Designing a minibinder for a nematode pectate lyase

The target is probable pectate lyase F from Ditylenchus dipsaci, and the sequence used may cover just one domain. The binding site consists of a beta strand, neighbouring strands and loops, and a short helical stretch near the C-terminus.

Target sequence: MQHFYFCLPFCLLIATLNSASADFPAATDCTPVTKTIPVGKGETYDGQNKCLTADPSLGSGNQDEDQKAIILVQDGGKVINVIFGDDGADGIHCKGSCTILNCFWTNVGEDAATFRGGAGSNSVVDGGGAKGADDKCFQMDGGGTVTIKNFECDQCGKLIRSCGNCETQVPRNIVVQDVVVRDLGKSPTLATLPRSLE

Starting binder, 88 residues: MDEMEERVEELMEVLRELVEEYGLELVDIYYEPDMEDDDGEEQYDIFVEVANEKGRKRSLIIFFFTPETSFEAIIESFKNTLERLKNA

A model of the two together, with the target as the first chain:
Amino acid sequence: MQHFYFCLPFCLLIATLNSASADFPAATDCTPVTKTIPVGKGETYDGQNKCLTADPSLGSGNQDEDQKAIILVQDGGKVINVIFGDDGADGIHCKGSCTILNCFWTNVGEDAATFRGGAGSNSVVDGGGAKGADDKCFQMDGGGTVTIKNFECDQCGKLIRSCGNCETQVPRNIVVQDVVVRDLGKSPTLATLPRSLE
Amino acid sequence: MDEMEERVEELMEVLRELVEEYGLELVDIYYEPDMEDDDGEEQYDIFVEVANEKGRKRSLIIFFFTPETSFEAIIESFKNTLERLKNA
């Protein structure tokens, strides 16, 4: 009879460990997106934990820099509870401050999100995770502060990159809190997590 | 010593003092030159790791410092960030 007294506290720890590893939601029954979804100033897009994937026609129109985004967010907009499927395209583009809550990129395309707000912008990614960001998960082209917290990045080259060659350089900084990174980077990242998270 | 590195180190001393002033623990502070940009533009990445209340919550703050970077802008942003982390 094996060690049942140790099993009770250890089984609770195992159950906690199983729940502590954020299983990515299945990207099933995904809706193909043929045209970028707009989120207006201060408005919320609640994806209801449903899957969006890019249709091959996304971005085939005018040569707007935002055409390949699945979702385009204006200042103060929010995107919550979205699952991005097999074709992540250019993910979420934020034109100002934005809030991204509990979103999952099951196969990052170019970027999971790009932040292009002005110098006073404050953007937050809270909860969720991304897989397969071969180059980078998040891109910061704008100014202000981007906070990433309670997030898991798996098979990611870099968690976040700051634009080093943008035509206009504005003050920008990044805050990272409670982020798990697995299989990070074939190359050094500009936003390397603390040494203890390797 | 490079004039940019002197500016970075001067800024870092101010950031250290602010962490203590806000009652947070300074876990680590360092900088690295950033040469990924082939435009030849000078940039330094400044990393500040802090912890609150006996190290229960740890945060990494990253600043990108260039010749155009204002100390005052970084300091203002840092104070706002520390205030949020202090109350978290």

Every structure here is computed, and every verdict on binding comes from a prediction rather than a measurement.

At the start, the binder's third strand pairs with the target strand through backbone hydrogen bonds, binder Leu60 to target Val176 and binder Ile62 to target Ile174. Each mutant is made from the best design so far, called the baseline, and compared with it.

What does L60R do in the binder's pairing strand?

Prediction: The edit is strongly deleterious. Besides its backbone bond, binder Leu60 rests against target Leu193, whereas the arginine mutant cannot be placed reliably. A charge may be unwelcome beside this nonpolar patch.

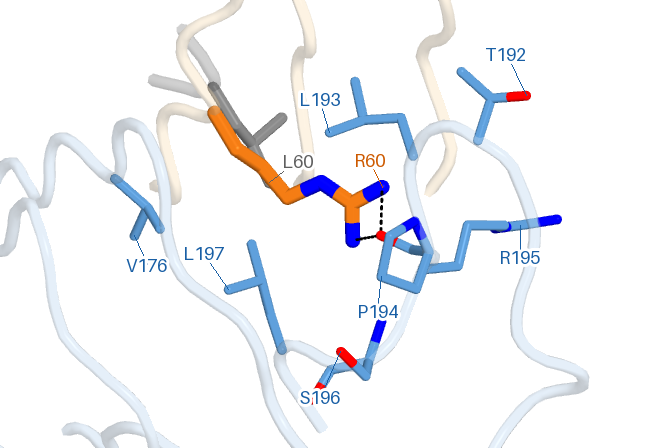
L60R near target Val176 and Leu193, with the old side chain gray, the new one orange and target residues blue. Only one of the repeated predictions is pictured each time, with dashes for its possible hydrogen bonds; the description keeps to bonds found in a majority of the models.

How does I62L, a swap between isomers in the same strand, fare?

Prediction: It is deleterious. The backbone bond to target Ile174 survives, but the side chain leaves target Ala191 for Ile174. The binder shifts, and its Glu36 trades a salt bridge with target Lys158 for contact with Arg161. Side-chain shape seems to matter, perhaps because isoleucine's branching near the backbone suits a strand.

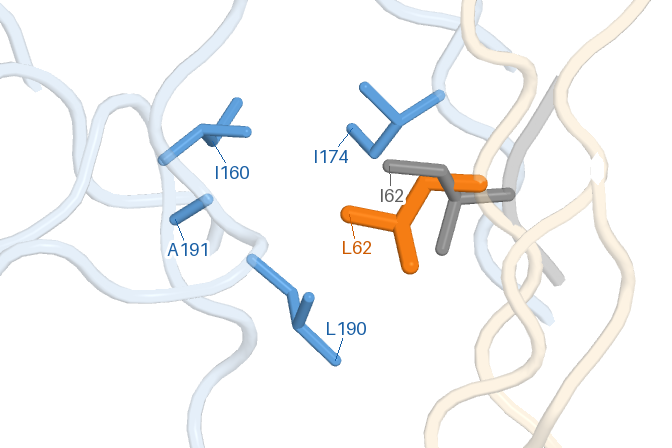
I62L beside target Ile160, Ile174, Leu190 and Ala191.

What if a shorter loop acid accompanies the arginine, in E36D/L60R?

Prediction: The pair is strongly deleterious. In the baseline, binder Glu36 pairs with target Lys158 and binder Leu60 meets target Leu193, but the mutant has no dependable binding position. L60R did similar harm alone, so this says little about E36D.

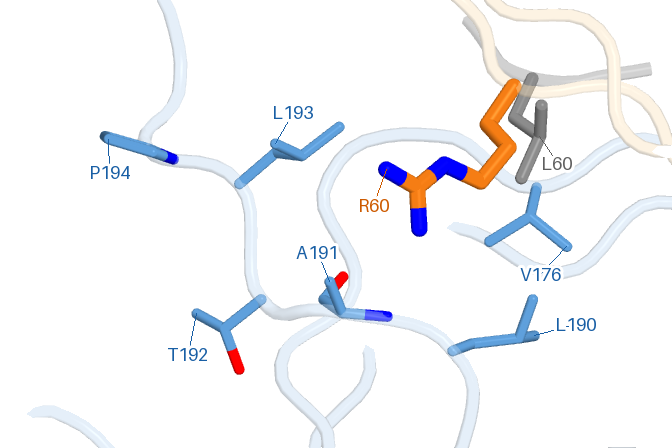
L60R among target Val176, Leu193 and Pro194.

What follows from rewriting the strand with I61Y/I62F/F63H/F64E?

Prediction: The combination is deleterious. The original binder side chains lie against the target, Ile61 on Val175, Ile62 on Ala191, Phe63 on Asn173, and Phe64 on Ser162, Arg172 and Ile174. The mutant's placement is uncertain. Added bulk and polarity may spoil the fit, though no single edit can be blamed.

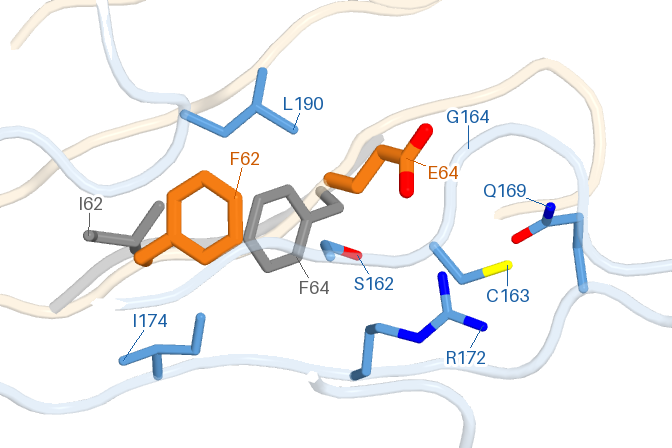
I62F and F64E laid onto the baseline pose, near target Ser162, Arg172, Ile174 and Leu190.

What happens when F64L removes an aromatic ring but keeps the position nonpolar?

Prediction: This is deleterious. Where phenylalanine sits against target Ser162, Arg172 and Ile174, leucine only grazes Gln169 and Arg172. The binder moves, and its Ile61 leaves target Val175. The ring probably covers a surface that leucine cannot.

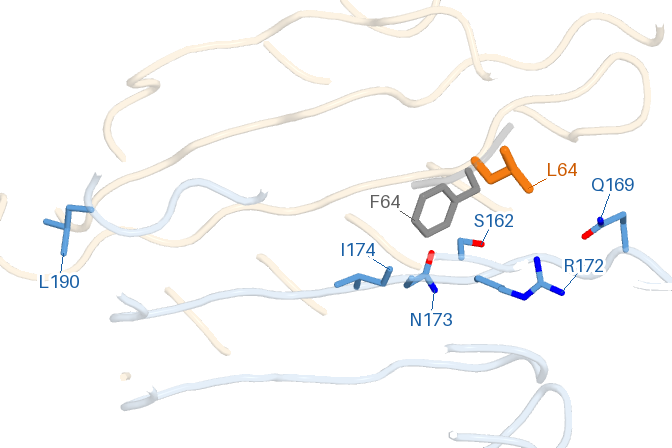
F64L with target Ser162, Gln169, Arg172 and Ile174.

How does R58S, earlier in the strand, compare?

Prediction: The edit is neutral and is not kept. Binder Arg58 only brushes target Val176, Gln177 and Asp178, so there may be little to lose. Serine contacts target Leu197, while binder Ile61 loses its packing against target Val175.

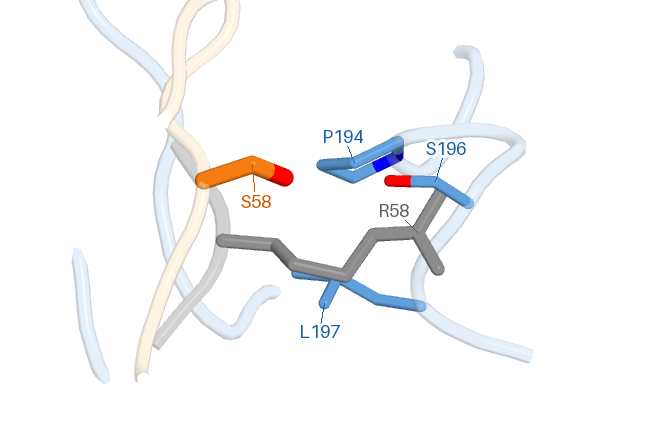
R58S near target Pro194, Ser196 and Leu197.

What comes of the loop edits M35P/E36D/T69M/A88Q?

Prediction: Together they are beneficial, and the mutant becomes the baseline. Binder Thr69 and Ala88 have no lasting target contact, but Met69 lies across target Gln169, Val170 and Pro171, and binder Gln88 hydrogen-bonds to target Gln177. Binder Asp36 keeps the salt bridge to target Lys158, position 35 stays unengaged, and binder Ile61 loosens from target Val175. The new contacts plausibly explain the gain, but no edit is isolated.

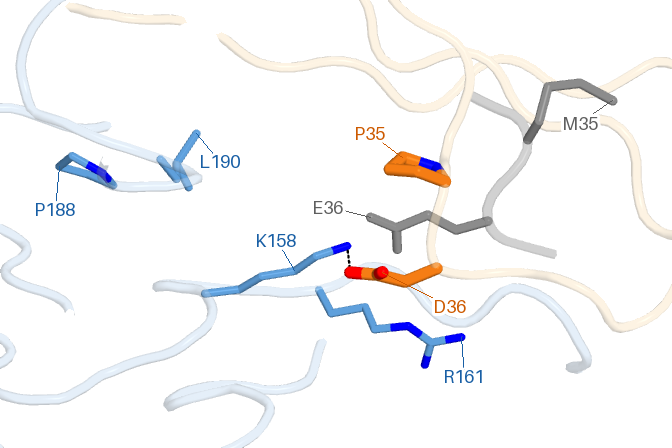
E36D and M35P near target Lys158, Arg161 and Leu190.

What does reversing a loop charge with D38K do?

Prediction: The reversal is beneficial and is carried forward. Binder Asp38 has no stable partner, whereas lysine lies against target Asn165. The binder resettles, its Asp36 meeting target Gly164 and its Gln43 hydrogen-bonding to target Gln169 and the Gly164 backbone. These gains apparently outweigh losing the salt bridge to target Lys158 and the packing of binder Ile62 and Phe64 against target Leu190 and Ile174, respectively.

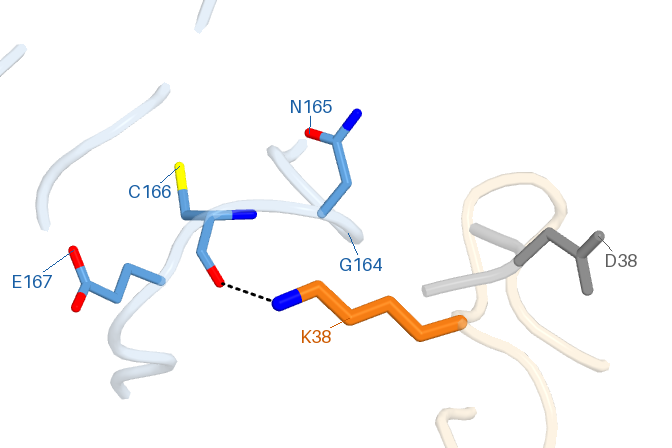
D38K by target Gly164, Asn165 and Glu167, with the old binder laid onto the new pose.

Where does P35K/I61W/M69R/Q88N lead?

Prediction: The set is strongly deleterious. Binder Pro35 has no regular partner, but the other edits alter residues that meet target Val175, the Gln169 to Pro171 loop, and Gln177. No trustworthy arrangement emerges for the mutant. Tryptophan's bulk, arginine's charge or asparagine's shorter reach could each contribute.

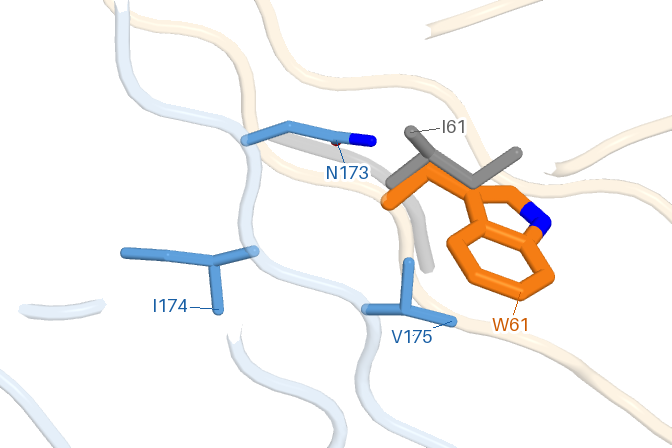
I61W laid onto the baseline pose, beside target Asn173, Ile174 and Val175.

What about L85Q in the binder's second helix?

Prediction: The effect is deleterious. Leucine skims target Gln177, and glutamine is similarly peripheral to Val175 and Gln177. Elsewhere, binder Gln43 loses its hydrogen bond to target Gln169. The local contacts do not explain the result, though leucine may help support the binder's fold.

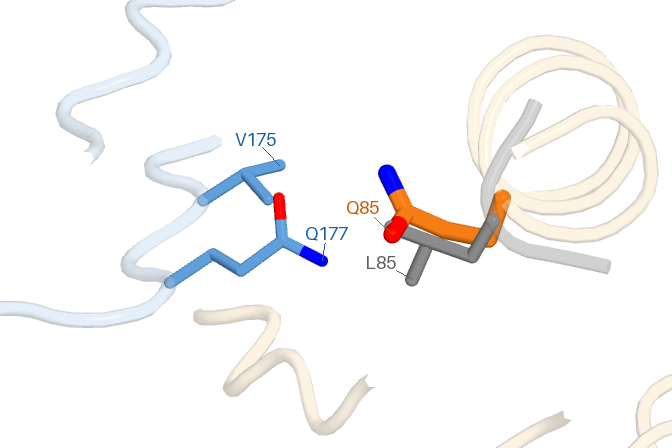
L85Q next to target Val175 and Gln177.

How does the binder respond to L15I/Y30F/S59I/F64Y?

Prediction: These edits are deleterious as a group. Binder Tyr30 packs against target Arg195 and hydrogen-bonds to its backbone, while Phe30 does neither, and binder Asp28 loses its salt bridge to that arginine. Binder Ile59 touches target Gln177 without serine's hydrogen bond. Binder Tyr64 keeps the backbone bond to target Arg172 and contact with Gln169 but leaves Gly164, and position 15 stays out of the interface. Binder Arg84 gains a bond to target Thr145 as binder Gln43 loses one to target Gln169. Lost polar contacts are a plausible cause.

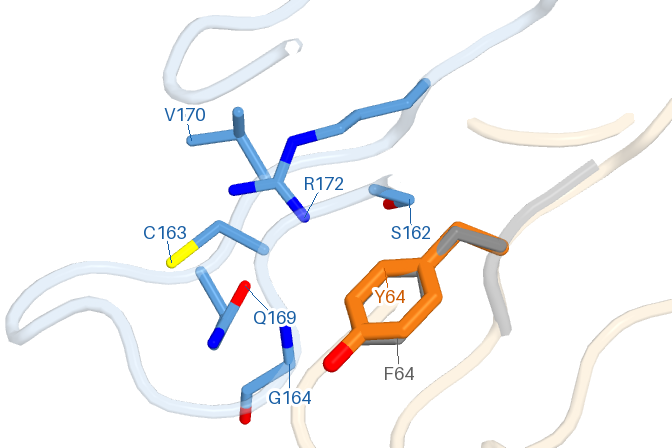
F64Y among target Gly164, Gln169 and Arg172.

What is the effect of introducing rings with Q43H/L60Y?

Prediction: The result is neutral, so the baseline stands. Binder His43 keeps glutamine's bond to the target Gly164 backbone, though not the one to Gln169. Binder Tyr60 still pairs with target Val176, and packs against Val176 and Thr192 instead of Leu193. Position 60 appears to have room for a large uncharged side chain.

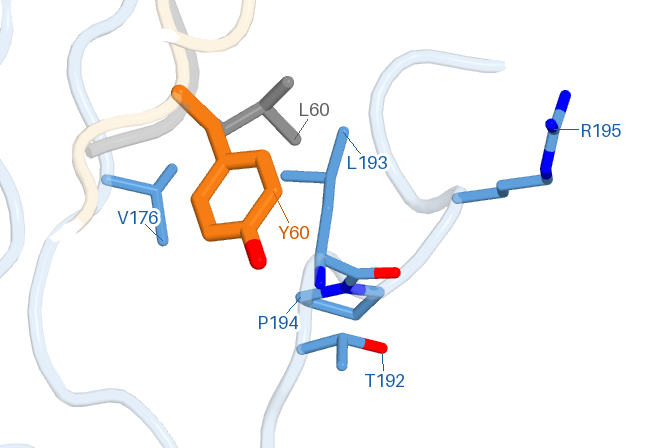
L60Y with target Val176, Thr192 and Leu193.

What happens when a strand edit and a loop edit meet in R58S/P67K?

Prediction: The pair is beneficial and joins the baseline. Binder Ser58, like the arginine, only brushes target Val176 and Gln177, and neither residue at position 67 engages the target. The new contact is between binder Lys57 and target Asp178. Removing the adjacent arginine may free that lysine, but R58S alone is neutral on an earlier baseline, so the credit cannot be assigned.

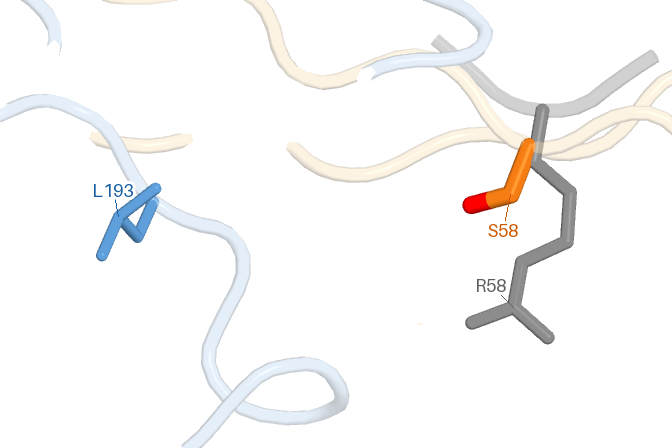
R58S shown with target Leu193.

How do the arginines of Q43R/L60R fare?

Prediction: They are strongly deleterious. Binder Arg43 exchanges the bond to target Gly164 for bonds to Ser162 and Cys163, but sits near the like charge of target Arg172. Binder Arg60 still pairs with target Val176 and moves from Pro194 to Leu193. Binder Phe64 loses its backbone bond to target Arg172, and binder Lys57 its packing against target Asp178. Repulsion may contribute, alongside the apparent cost of arginine at position 60.

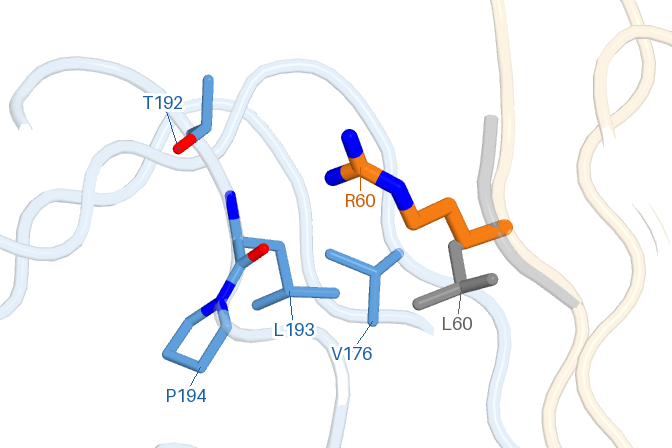
L60R beside target Val176, Leu193 and Pro194.

What does P35S/D45N/S59M/I61V bring?

Prediction: The outcome is deleterious. Binder Pro35 rests on target Leu190 and binder Asp45 grazes it, while their replacements do neither. Binder Met59 gives up serine's bond to target Gln177, which binder Ser58 takes over. Binder Met59 and Val61 now make backbone bonds to target Val176 and Ile174, suggesting that the strand has slipped by one residue. Binder Gln43 and Lys57 also lose their target partners, Gly164 and Asp178.

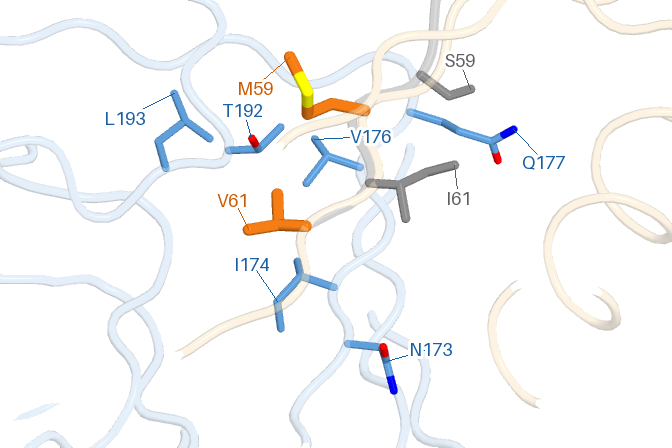
S59M and I61V along target Ile174, Val176 and Gln177.

What results from V27I/P35E/M69E/N80D, which adds negative charge?

Prediction: This mutant is strongly deleterious. Binder Glu69 loses methionine's contacts with target Gln169, Val170 and Pro171, and binder Glu35 exchanges proline's packing against target Leu190 for a faint touch on Lys158. Binder positions 27 and 80 remain unengaged. The pose shifts, with binder Arg56 replacing Lys57 opposite target Asp178 and binder Ser59 pairing with target Val176. Lost nonpolar packing may let the strand slide, though the edits cannot be separated.

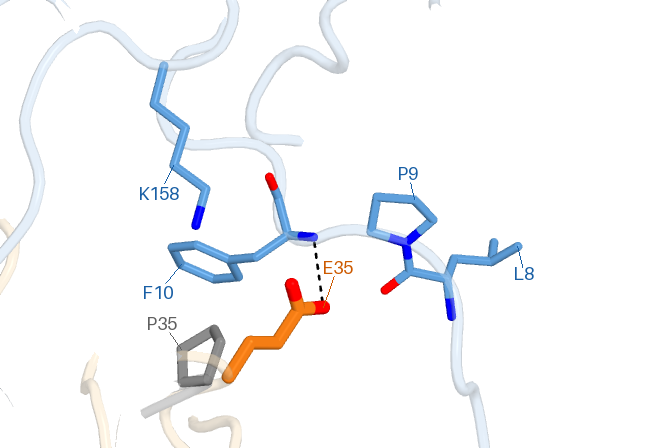
P35E near target Leu8, Pro9, Phe10 and Lys158, with the old binder laid onto the new pose.

The best design overall carries M35P/E36D/D38K/R58S/P67K/T69M/A88Q. It is predicted to be far better than the start, and its interface is modelled with confidence.

Final sequence: MDEMEERVEELMEVLRELVEEYGLELVDIYYEPDPDDKDGEEQYDIFVEVANEKGRKSSLIIFFFTKEMSFEAIIESFKNTLERLKNQ

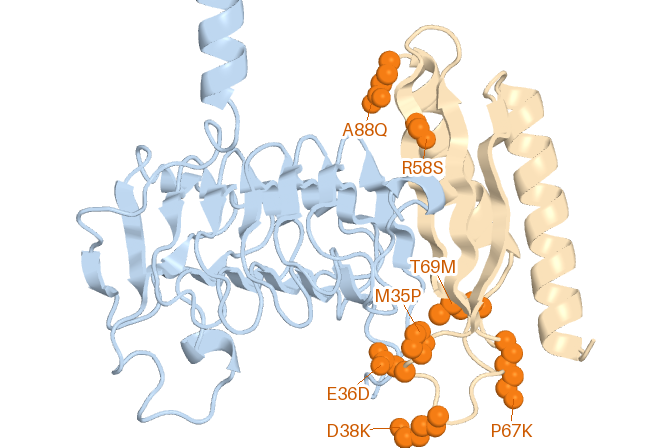
The whole final complex, with the target pale blue, the binder pale orange and side chains that differ from the start as orange spheres.

For this target, the predictions favor a binder strand whose positions 60, 62 and 64 make backbone bonds to target Val176, Ile174 and Arg172. Position 60 suits leucine and appears to tolerate tyrosine, position 62 prefers isoleucine to leucine, and position 64 does best with phenylalanine among the residues tried.

Around that strand, the favored design sets nonpolar Met69 on the target's Gln169 to Pro171 loop and Pro35 on target Leu190. Its polar residues secure the edges: Asp28 and Tyr30 meet target Arg195, Asp36 meets target Arg161, Gln43 meets target Gly164, Lys57 meets target Asp178, Ser59 and Gln88 meet target Gln177, and Ser77 and Thr81 meet target Asn173. These roles rest on modelled contacts and grouped edits, whereas single edits support lysine at binder position 38 and leucine at 85.

The predictions disfavor arginine at binder position 60 most consistently. With less certainty, they also argue against charges at positions 35 and 69, removing the hydroxyls at 30 and 59, and changes that slide the pairing strand out of register.